The target is a TonB C-terminal domain-containing protein from Bacteroidota.

Target sequence: MKNITKTILMSLILFLSISANAQKTPYYNTQEQAIEAAYIAFDNEMNSGELKEWATSKGIKGSYTFDITIGGKKGEVYTVSTIERSEDGEIGHQNSLKNYVKLMRMPFKLPKDRSYKFRYEFKF

Starting nanobody, numbered sequentially along the chain: QVQLQESGGGLVQAGGSLRLSCAASGRTDGILTMAWFRQTPGKEREFVAAIALITGSTLYADSVKGRLTISRGNAKNTVSLQMNVLKPDDTAVYYCAARDVDTPGPYSYWGQGTQVTVSS

The predicted pose of the binder on its target:
Amino acid sequence: MKNITKTILMSLILFLSISANAQKTPYYNTQEQAIEAAYIAFDNEMNSGELKEWATSKGIKGSYTFDITIGGKKGEVYTVSTIERSEDGEIGHQNSLKNYVKLMRMPFKLPKDRSYKFRYEFKF
Amino acid sequence: QVQLQESGGGLVQAGGSLRLSCAASGRTDGILTMAWFRQTPGKEREFVAAIALITGSTLYADSVKGRLTISRGNAKNTVSLQMNVLKPDDTAVYYCAARDVDTPGPYSYWGQGTQVTVSS
Repeated sequence: MKNITKTILMSLILFLSISANAQKTPYYNTQEQAIEAAYIAFDNEMNSGELKEWATSKGIKGSYTFDITIGGKKGEVYTVSTIERSEDGEIGHQNSLKNYVKLMRMPFKLPKDRSYKFRYEFKF
Repeated sequence: QVQLQESGGGLVQAGGSLRLSCAASGRTDGILTMAWFRQTPGKEREFVAAIALITGSTLYADSVKGRLTISRGNAKNTVSLQMNVLKPDDTAVYYCAARDVDTPGPYSYWGQGTQVTVSS
């Protein structure tokens, strides 16, 4: 519990830094805009972000494909549904990753009355 | 179904500049993001920069921030990488990559690569 809370706090600090560097928090209200921006945000986390650091510290191996739904003015992750796990993946790592992703915030705003679904593969 | 062609690589002195270009052709309607990766022998491909084609959002690896700039080109489905203040460590094969709406996960389309060599 304490480690999860510390991870969430570090994620929020990182996202705030990215938002400040972008000048303004963008607002997107079409599926293509939202999905494009989500791919960039997750690519950032996998390249050098806090998610990658957290996953490395947990020894996560394999790849995990989820359907992710996002929305709201805070860029919330509403749902994370498992689609596929690679042979060298582990169910415990899958569950931990799902929980991590569920608590993430997108660095952009979305409408309150809609959600946007996209599929993302996390490869470690 | 999508072909990517890089251009603009070459030999440059340290501190110099190069501009790489990548053009996508074929069935490009669904391309959402384009990116540059680079690879040195014996290592995995390293992310350099990405751009969302509709929103213009960009992302850079920390190692290249402030020196390399990705932008959408004048032609549709073209991106460029302006490379300034080049260092010998920037020597690599640079690959253009693209992700479309129908292929979730890693970038699905890759170019053949263009060599960038930075001499001391």

All structures and binding outcomes here are computed predictions, and none has been measured.

The first step makes two replacements, L32S and R99F, in the starting design, our initial reference. The binder's Leu32, in CDR1, rests against the target's Ile35, Glu36 and Tyr39, while Arg99, in CDR3, lies against target Tyr39 and forms a salt bridge with Asp43. Predicted binding versus the reference is weaker. The variant has no reliable pose to inspect. Losing either the hydrophobic contact or the charge pair could be responsible, and neither replacement is kept.

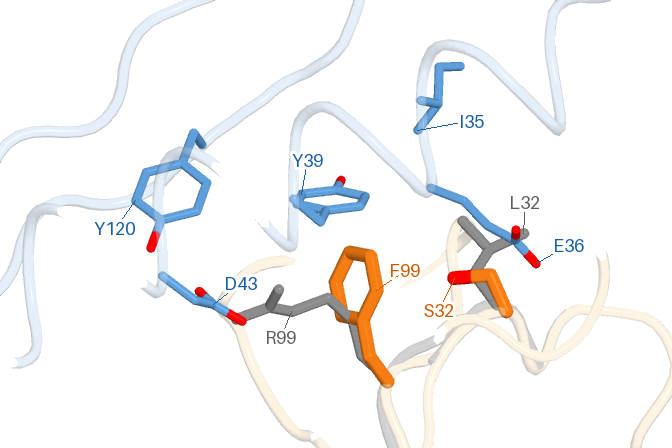
L32S and R99F laid onto the reference pose, with old side chains in gray, new ones in orange, and target residues including Ile35, Tyr39 and Asp43 in blue. Here and below, any dashes link polar atoms that lie close in one sampled model; only those that persist from model to model count as bonds in the text.

Step two pairs I51V with A52K in CDR2, where Ile51 grazes target Ile40 and Ala52 sits against target Glu36. Carrying both, the nanobody is predicted to bind worse than the reference. No convincing complex emerges. Lysine could in principle pair with the glutamate, but it may be too long for the space an alanine occupies.

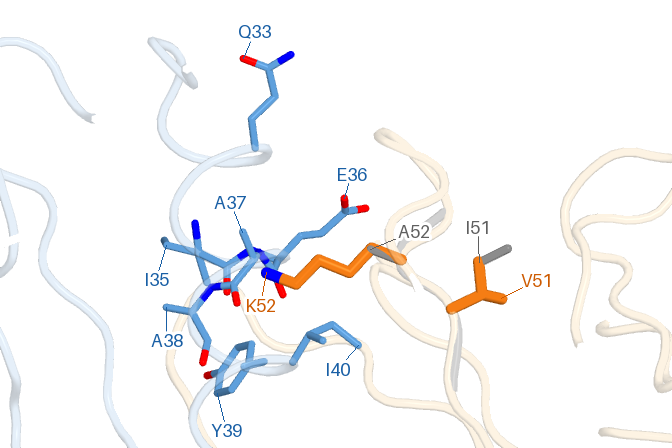
I51V and A52K laid onto the reference pose, near target Glu36, Ala37 and Ile40.

Step three combines L32A with T55V. Leu32 touches target Ile35, Glu36 and Tyr39. Thr55, in CDR2, meets target Tyr28 and Gln33 and hydrogen-bonds to Glu36 through both backbone and side chain. Predicted binding improves greatly, and this variant becomes the reference.

Ala32 retains only the contact with target Tyr39, while Val55 keeps everything except the side-chain hydrogen bond. Elsewhere, the binder's Phe47, Pro106 and Tyr107 lose their respective interactions with target Asn47, Glu121 and Asp43. These losses don't explain the gain. Valine has threonine's shape without its hydroxyl and may suit the ring of target Tyr28 better, but the two replacements' effects cannot be separated.

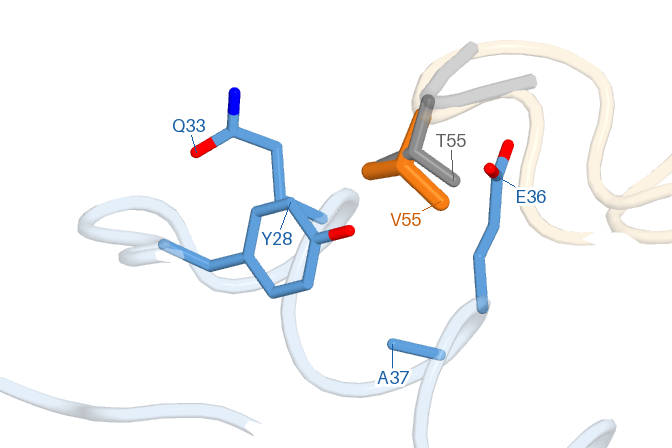
T55V beside target Tyr28, Gln33, Glu36 and Ala37.

Step four, Y107L, changes a CDR3 tyrosine that now only brushes target Asp43. According to the prediction, the variant binds worse than the reference. Leu107 makes no consistent contact with the target, although framework Phe47 returns to target Asn47. The contacts offer little explanation, but the tyrosine may help support the loop. It stays.

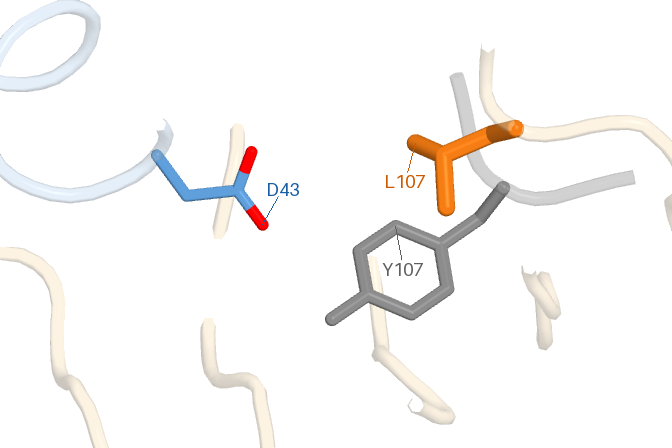
Y107L beside target Asp43.

Step five brings A52S and P106R. Ala52 lies against target Glu36, and Pro106, in CDR3, skims target Glu121 and Lys123. In this variant, the binder's modelled hold on the target is far weaker. It settles into no dependable pose. Position 52 may have no room even for an added hydroxyl, or the arginine may disturb CDR3, and both are dropped.

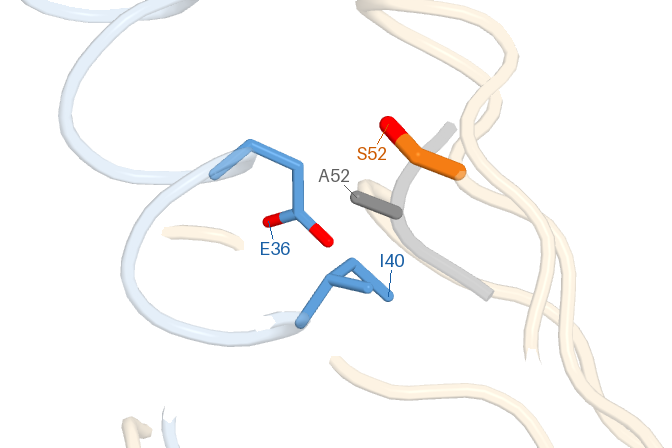
A52S beside target Glu36 and Ile40.

Step six is V101P, at a CDR3 valine on the fringe of target Ile35 and Tyr39. Swapping in proline is expected to make the nanobody a stronger binder, and the replacement is carried forward. Pro101 nestles against both target residues. The binder's Phe47 regains target Asn47, while its Pro104 leaves target Arg119. Proline's nonpolar ring probably fits this hydrophobic patch of the helix, and its restricted backbone may steady the loop.

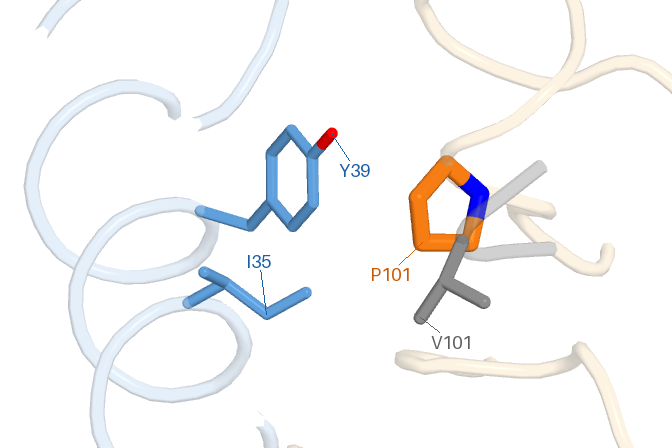
V101P beside target Ile35 and Tyr39.

Step seven exchanges two CDR3 neighbors through G105P and P106G. In the current reference, Gly105 just reaches target Glu121, and Pro106 leans on target Lys123. Against that reference, computed binding is stronger, so both replacements are kept. Pro105 now rests on target Glu121, in a strand, and Gly106 has no lasting contact. Moving the ring one position earlier may place it better, with glycine giving the loop freedom to turn, though only the pair is tested.

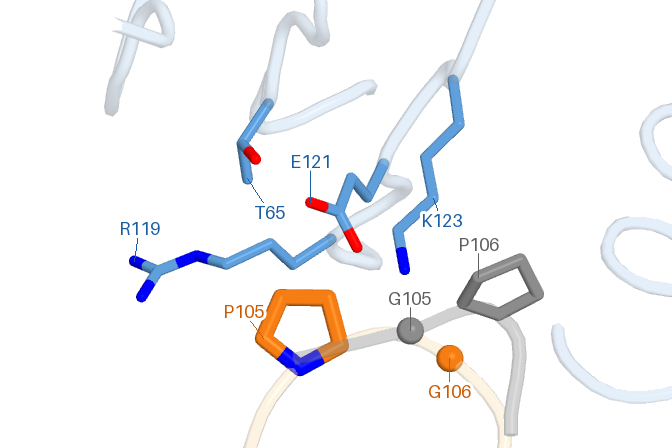
G105P and P106G near target Thr65, Arg119, Glu121 and Lys123.

Step eight is I54L. The side chain of Ile54, in CDR2, contacts target Glu32 and Glu36, and its backbone hydrogen-bonds to Glu36. With leucine there, the nanobody is predicted to bind about as well as the reference. Leu54 keeps the backbone bond and the contact with target Glu32, while its other side-chain contact shifts from Glu36 to Gln33. A similarly sized aliphatic residue seems acceptable, but the reference retains isoleucine.

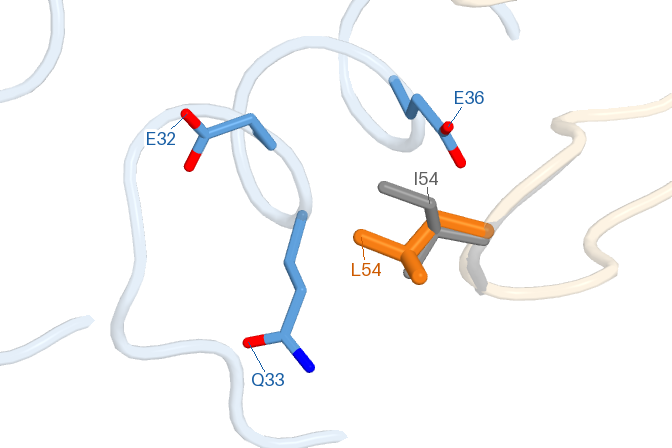
I54L beside target Glu32, Gln33 and Glu36.

Step nine, R99V, replaces the arginine that lies along target Tyr39 and pairs with Asp43. The prediction has this variant binding far worse than the reference, and no trustworthy pose is found. Because the replacement comes alone, it points directly to the importance of the binder's Arg99. Valine is short and uncharged, so it cannot form the salt bridge and probably covers less of the tyrosine.

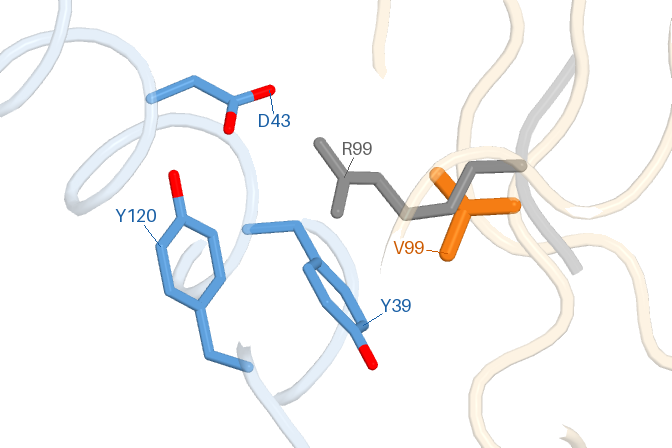
R99V near target Tyr39, Asp43 and Tyr120.

Step ten introduces A32Y and V55I. Ala32 touches target Tyr39, and Val55 sits among target Tyr28, Gln33 and Ala37, with its backbone bonded to Glu36. The binder's predicted grip is much weaker than the reference's. Yet Tyr32 reaches target Glu32, Ile35, Glu36 and Tyr39, and Ile55 adds packing against target Glu36. Touching more of the target need not mean fitting it better: one or both larger side chains may crowd the helix. Neither is kept.

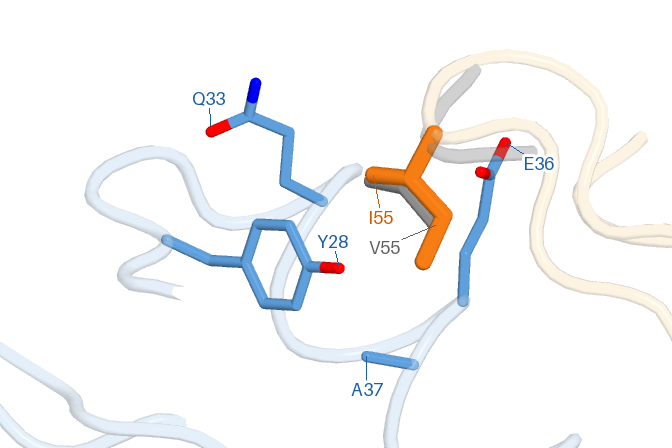
V55I beside target Tyr28, Gln33, Glu36 and Ala37.

Step eleven, I54Y, returns to the isoleucine lying against target Glu32 and Glu36. Putting tyrosine here is expected to leave the nanobody a much weaker binder. Tyr54 touches target Glu32 and Gln33 and keeps the backbone bond to Glu36, and the binder's Tyr107 recovers its hydrogen bond to target Asp43. Leucine at position 54 has the same partners without the penalty, so the contacts don't account for this result. The ring's bulk or its polar hydroxyl may be the trouble.

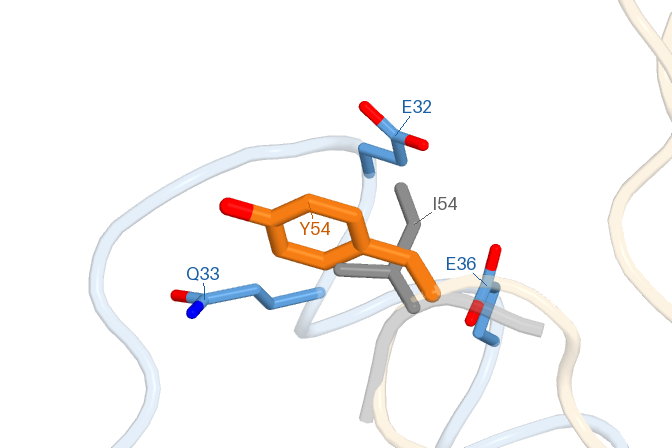
I54Y beside target Glu32, Gln33 and Glu36.

Step twelve combines G56D and P101V. Gly56, in CDR2, has no regular partner on the target, while Pro101 sits on target Ile35 and Tyr39. Compared with the reference, modelled binding is weaker. Asp56 finds no partner either, and Val101 makes only glancing contact with the two target residues. This mirrors step six, so losing the proline is a likely cause, though an aspartate near an acidic helix may also carry a cost.

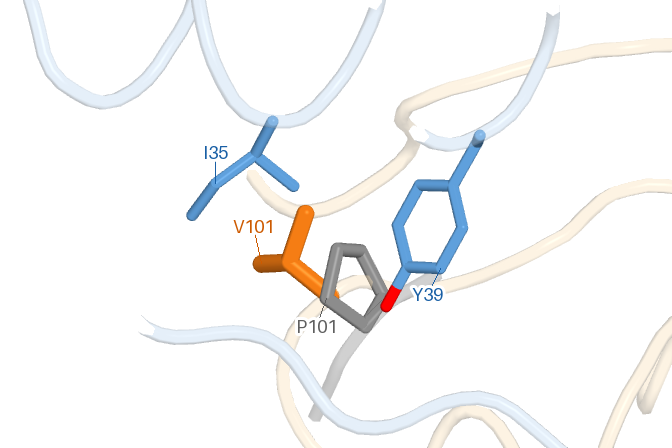
P101V beside target Ile35 and Tyr39.

Step thirteen makes A32R and R99I. Both original residues touch target Tyr39, and Arg99 also supplies the salt bridge to target Asp43. Carrying the pair, the nanobody is predicted to bind far worse than the reference. It cannot be placed on the target with confidence. Given step nine, removing Arg99 could be enough, and an arginine at position 32 apparently cannot stand in for it.

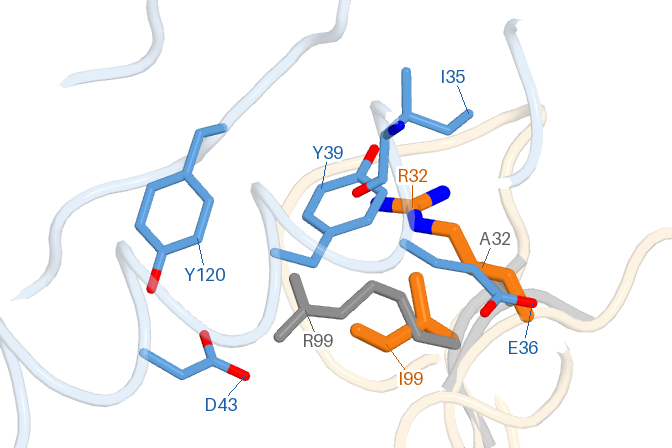
A32R and R99I laid onto the reference pose, near target Ile35, Glu36, Tyr39 and Asp43.

Step fourteen pairs L53Y with R99W. Leu53, in CDR2, hydrogen-bonds to target Glu36 through its backbone, and Arg99 engages target Tyr39 and Asp43. Computed binding deteriorates sharply versus the reference. Tyr53 preserves the backbone bond, and Trp99 still meets target Tyr39, but the salt bridge is gone. The binder's Pro101 loses target Tyr39, while its Tyr107 gains that contact and a hydrogen bond to Asp43. Aromatic packing seems a poor substitute for the charge pair, although L53Y may contribute.

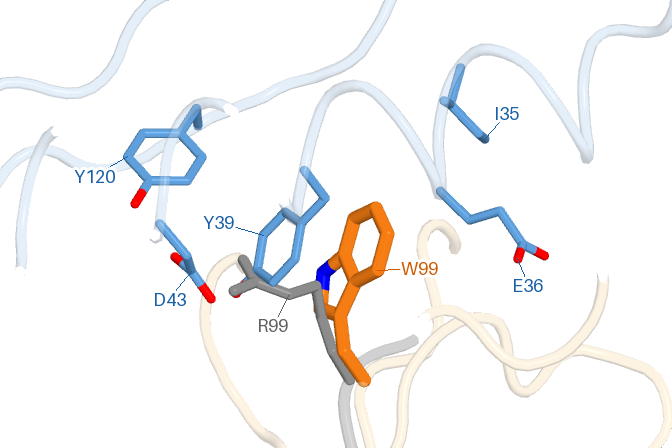
R99W near target Ile35, Glu36, Tyr39 and Asp43.

Step fifteen tries I51T and L53P. Ile51 lightly touches target Ile40, and Leu53 makes its backbone bond to target Glu36. According to the prediction, the variant binds much worse than the reference. Thr51 loses touch with the target, and Pro53 only grazes Glu36. The binder's Thr33 and Ser57 leave target Ile40, and its Pro101 leaves Tyr39, while its Ala52, Ile54 and Pro105 pick up target Ile40, Gln33 and Tyr120, respectively. Proline has no backbone NH to donate, which plausibly explains the missing bond and the rearrangement, but I51T could share the blame.

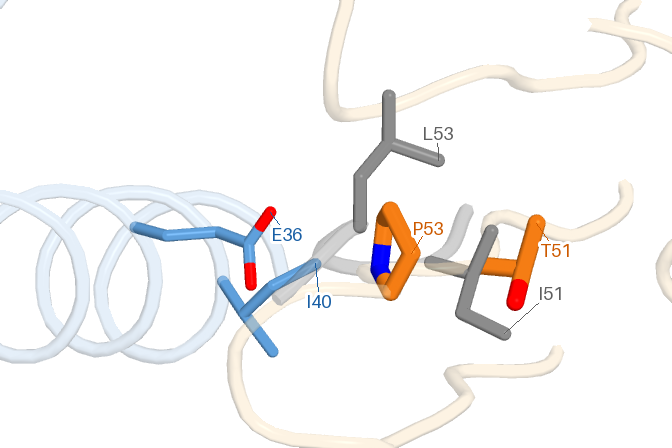
I51T and L53P beside target Glu36 and Ile40.

Step sixteen combines A32D and I54G. Ala32 contacts target Tyr39, and Ile54 lies across target Glu32 and Glu36. In this variant, the binder's predicted hold is far weaker, and no credible pose appears. Aspartate may be repelled by the nearby glutamates, while glycine removes a packing side chain and may loosen CDR2. Neither is adopted.

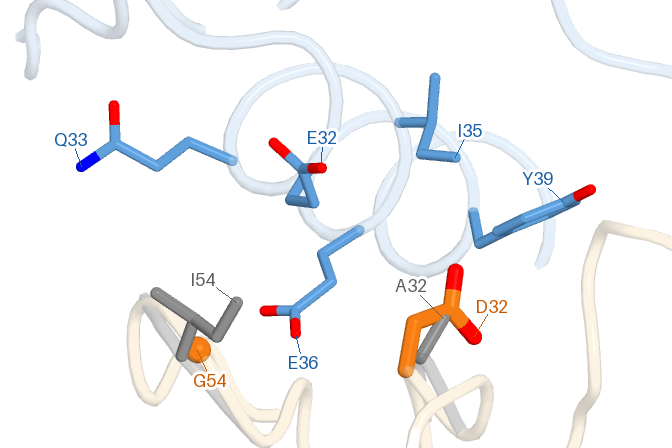
A32D and I54G laid onto the reference pose, near target Glu32, Ile35, Glu36 and Tyr39.

The best design overall is the one from step seven, carrying L32A, T55V, V101P, G105P and P106G. It is predicted to bind far better than the starting nanobody, and its interface is modelled with confidence.

Final sequence: QVQLQESGGGLVQAGGSLRLSCAASGRTDGIATMAWFRQTPGKEREFVAAIALIVGSTLYADSVKGRLTISRGNAKNTVSLQMNVLKPDDTAVYYCAARDPDTPPGYSYWGQGTQVTVSS

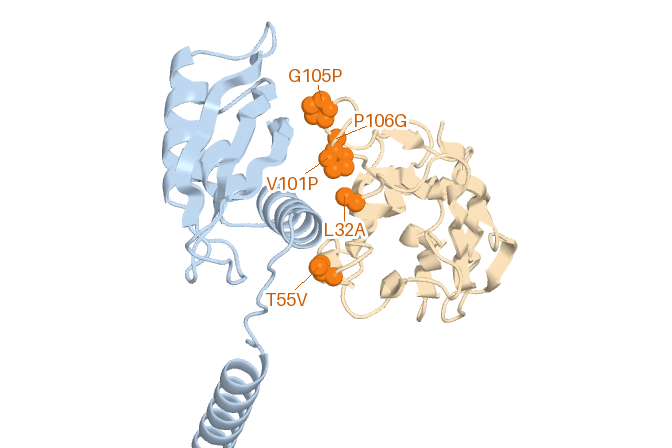
The whole final complex, with the target in pale blue, the binder in pale orange, and side chains that differ from the start as orange spheres.

The predictions favor a binder that meets both the acidic and the hydrophobic side chains of the target's helix. The clearest requirement is arginine at binder position 99, lying along target Tyr39 and pairing with Asp43. In CDR2, the backbone of positions 53 to 55 holds target Glu36, with isoleucine or leucine preferred at 54. Alanine at 32 and valine at 55 are favored as a pair. In CDR3, proline at 101 suits target Ile35 and Tyr39, and proline at 105, followed by glycine, suits the strand at target Glu121. The binder's Thr33 and Ser57 on target Ile40, Phe47 on target Asn47, and Leu59 on target Asp43 and Asn44 also contribute contacts, but their preferences are untested.

The predictions argue against removing the binder's Arg99, putting tyrosine at 54, or exchanging its Tyr107 for leucine. With less certainty, because the replacements come in pairs, they also discourage bulky or charged residues at 32, anything larger than alanine at 52, proline at 53 and glycine at 54. On this target they favor compact nonpolar side chains around an intact salt bridge and intact backbone hydrogen bonds.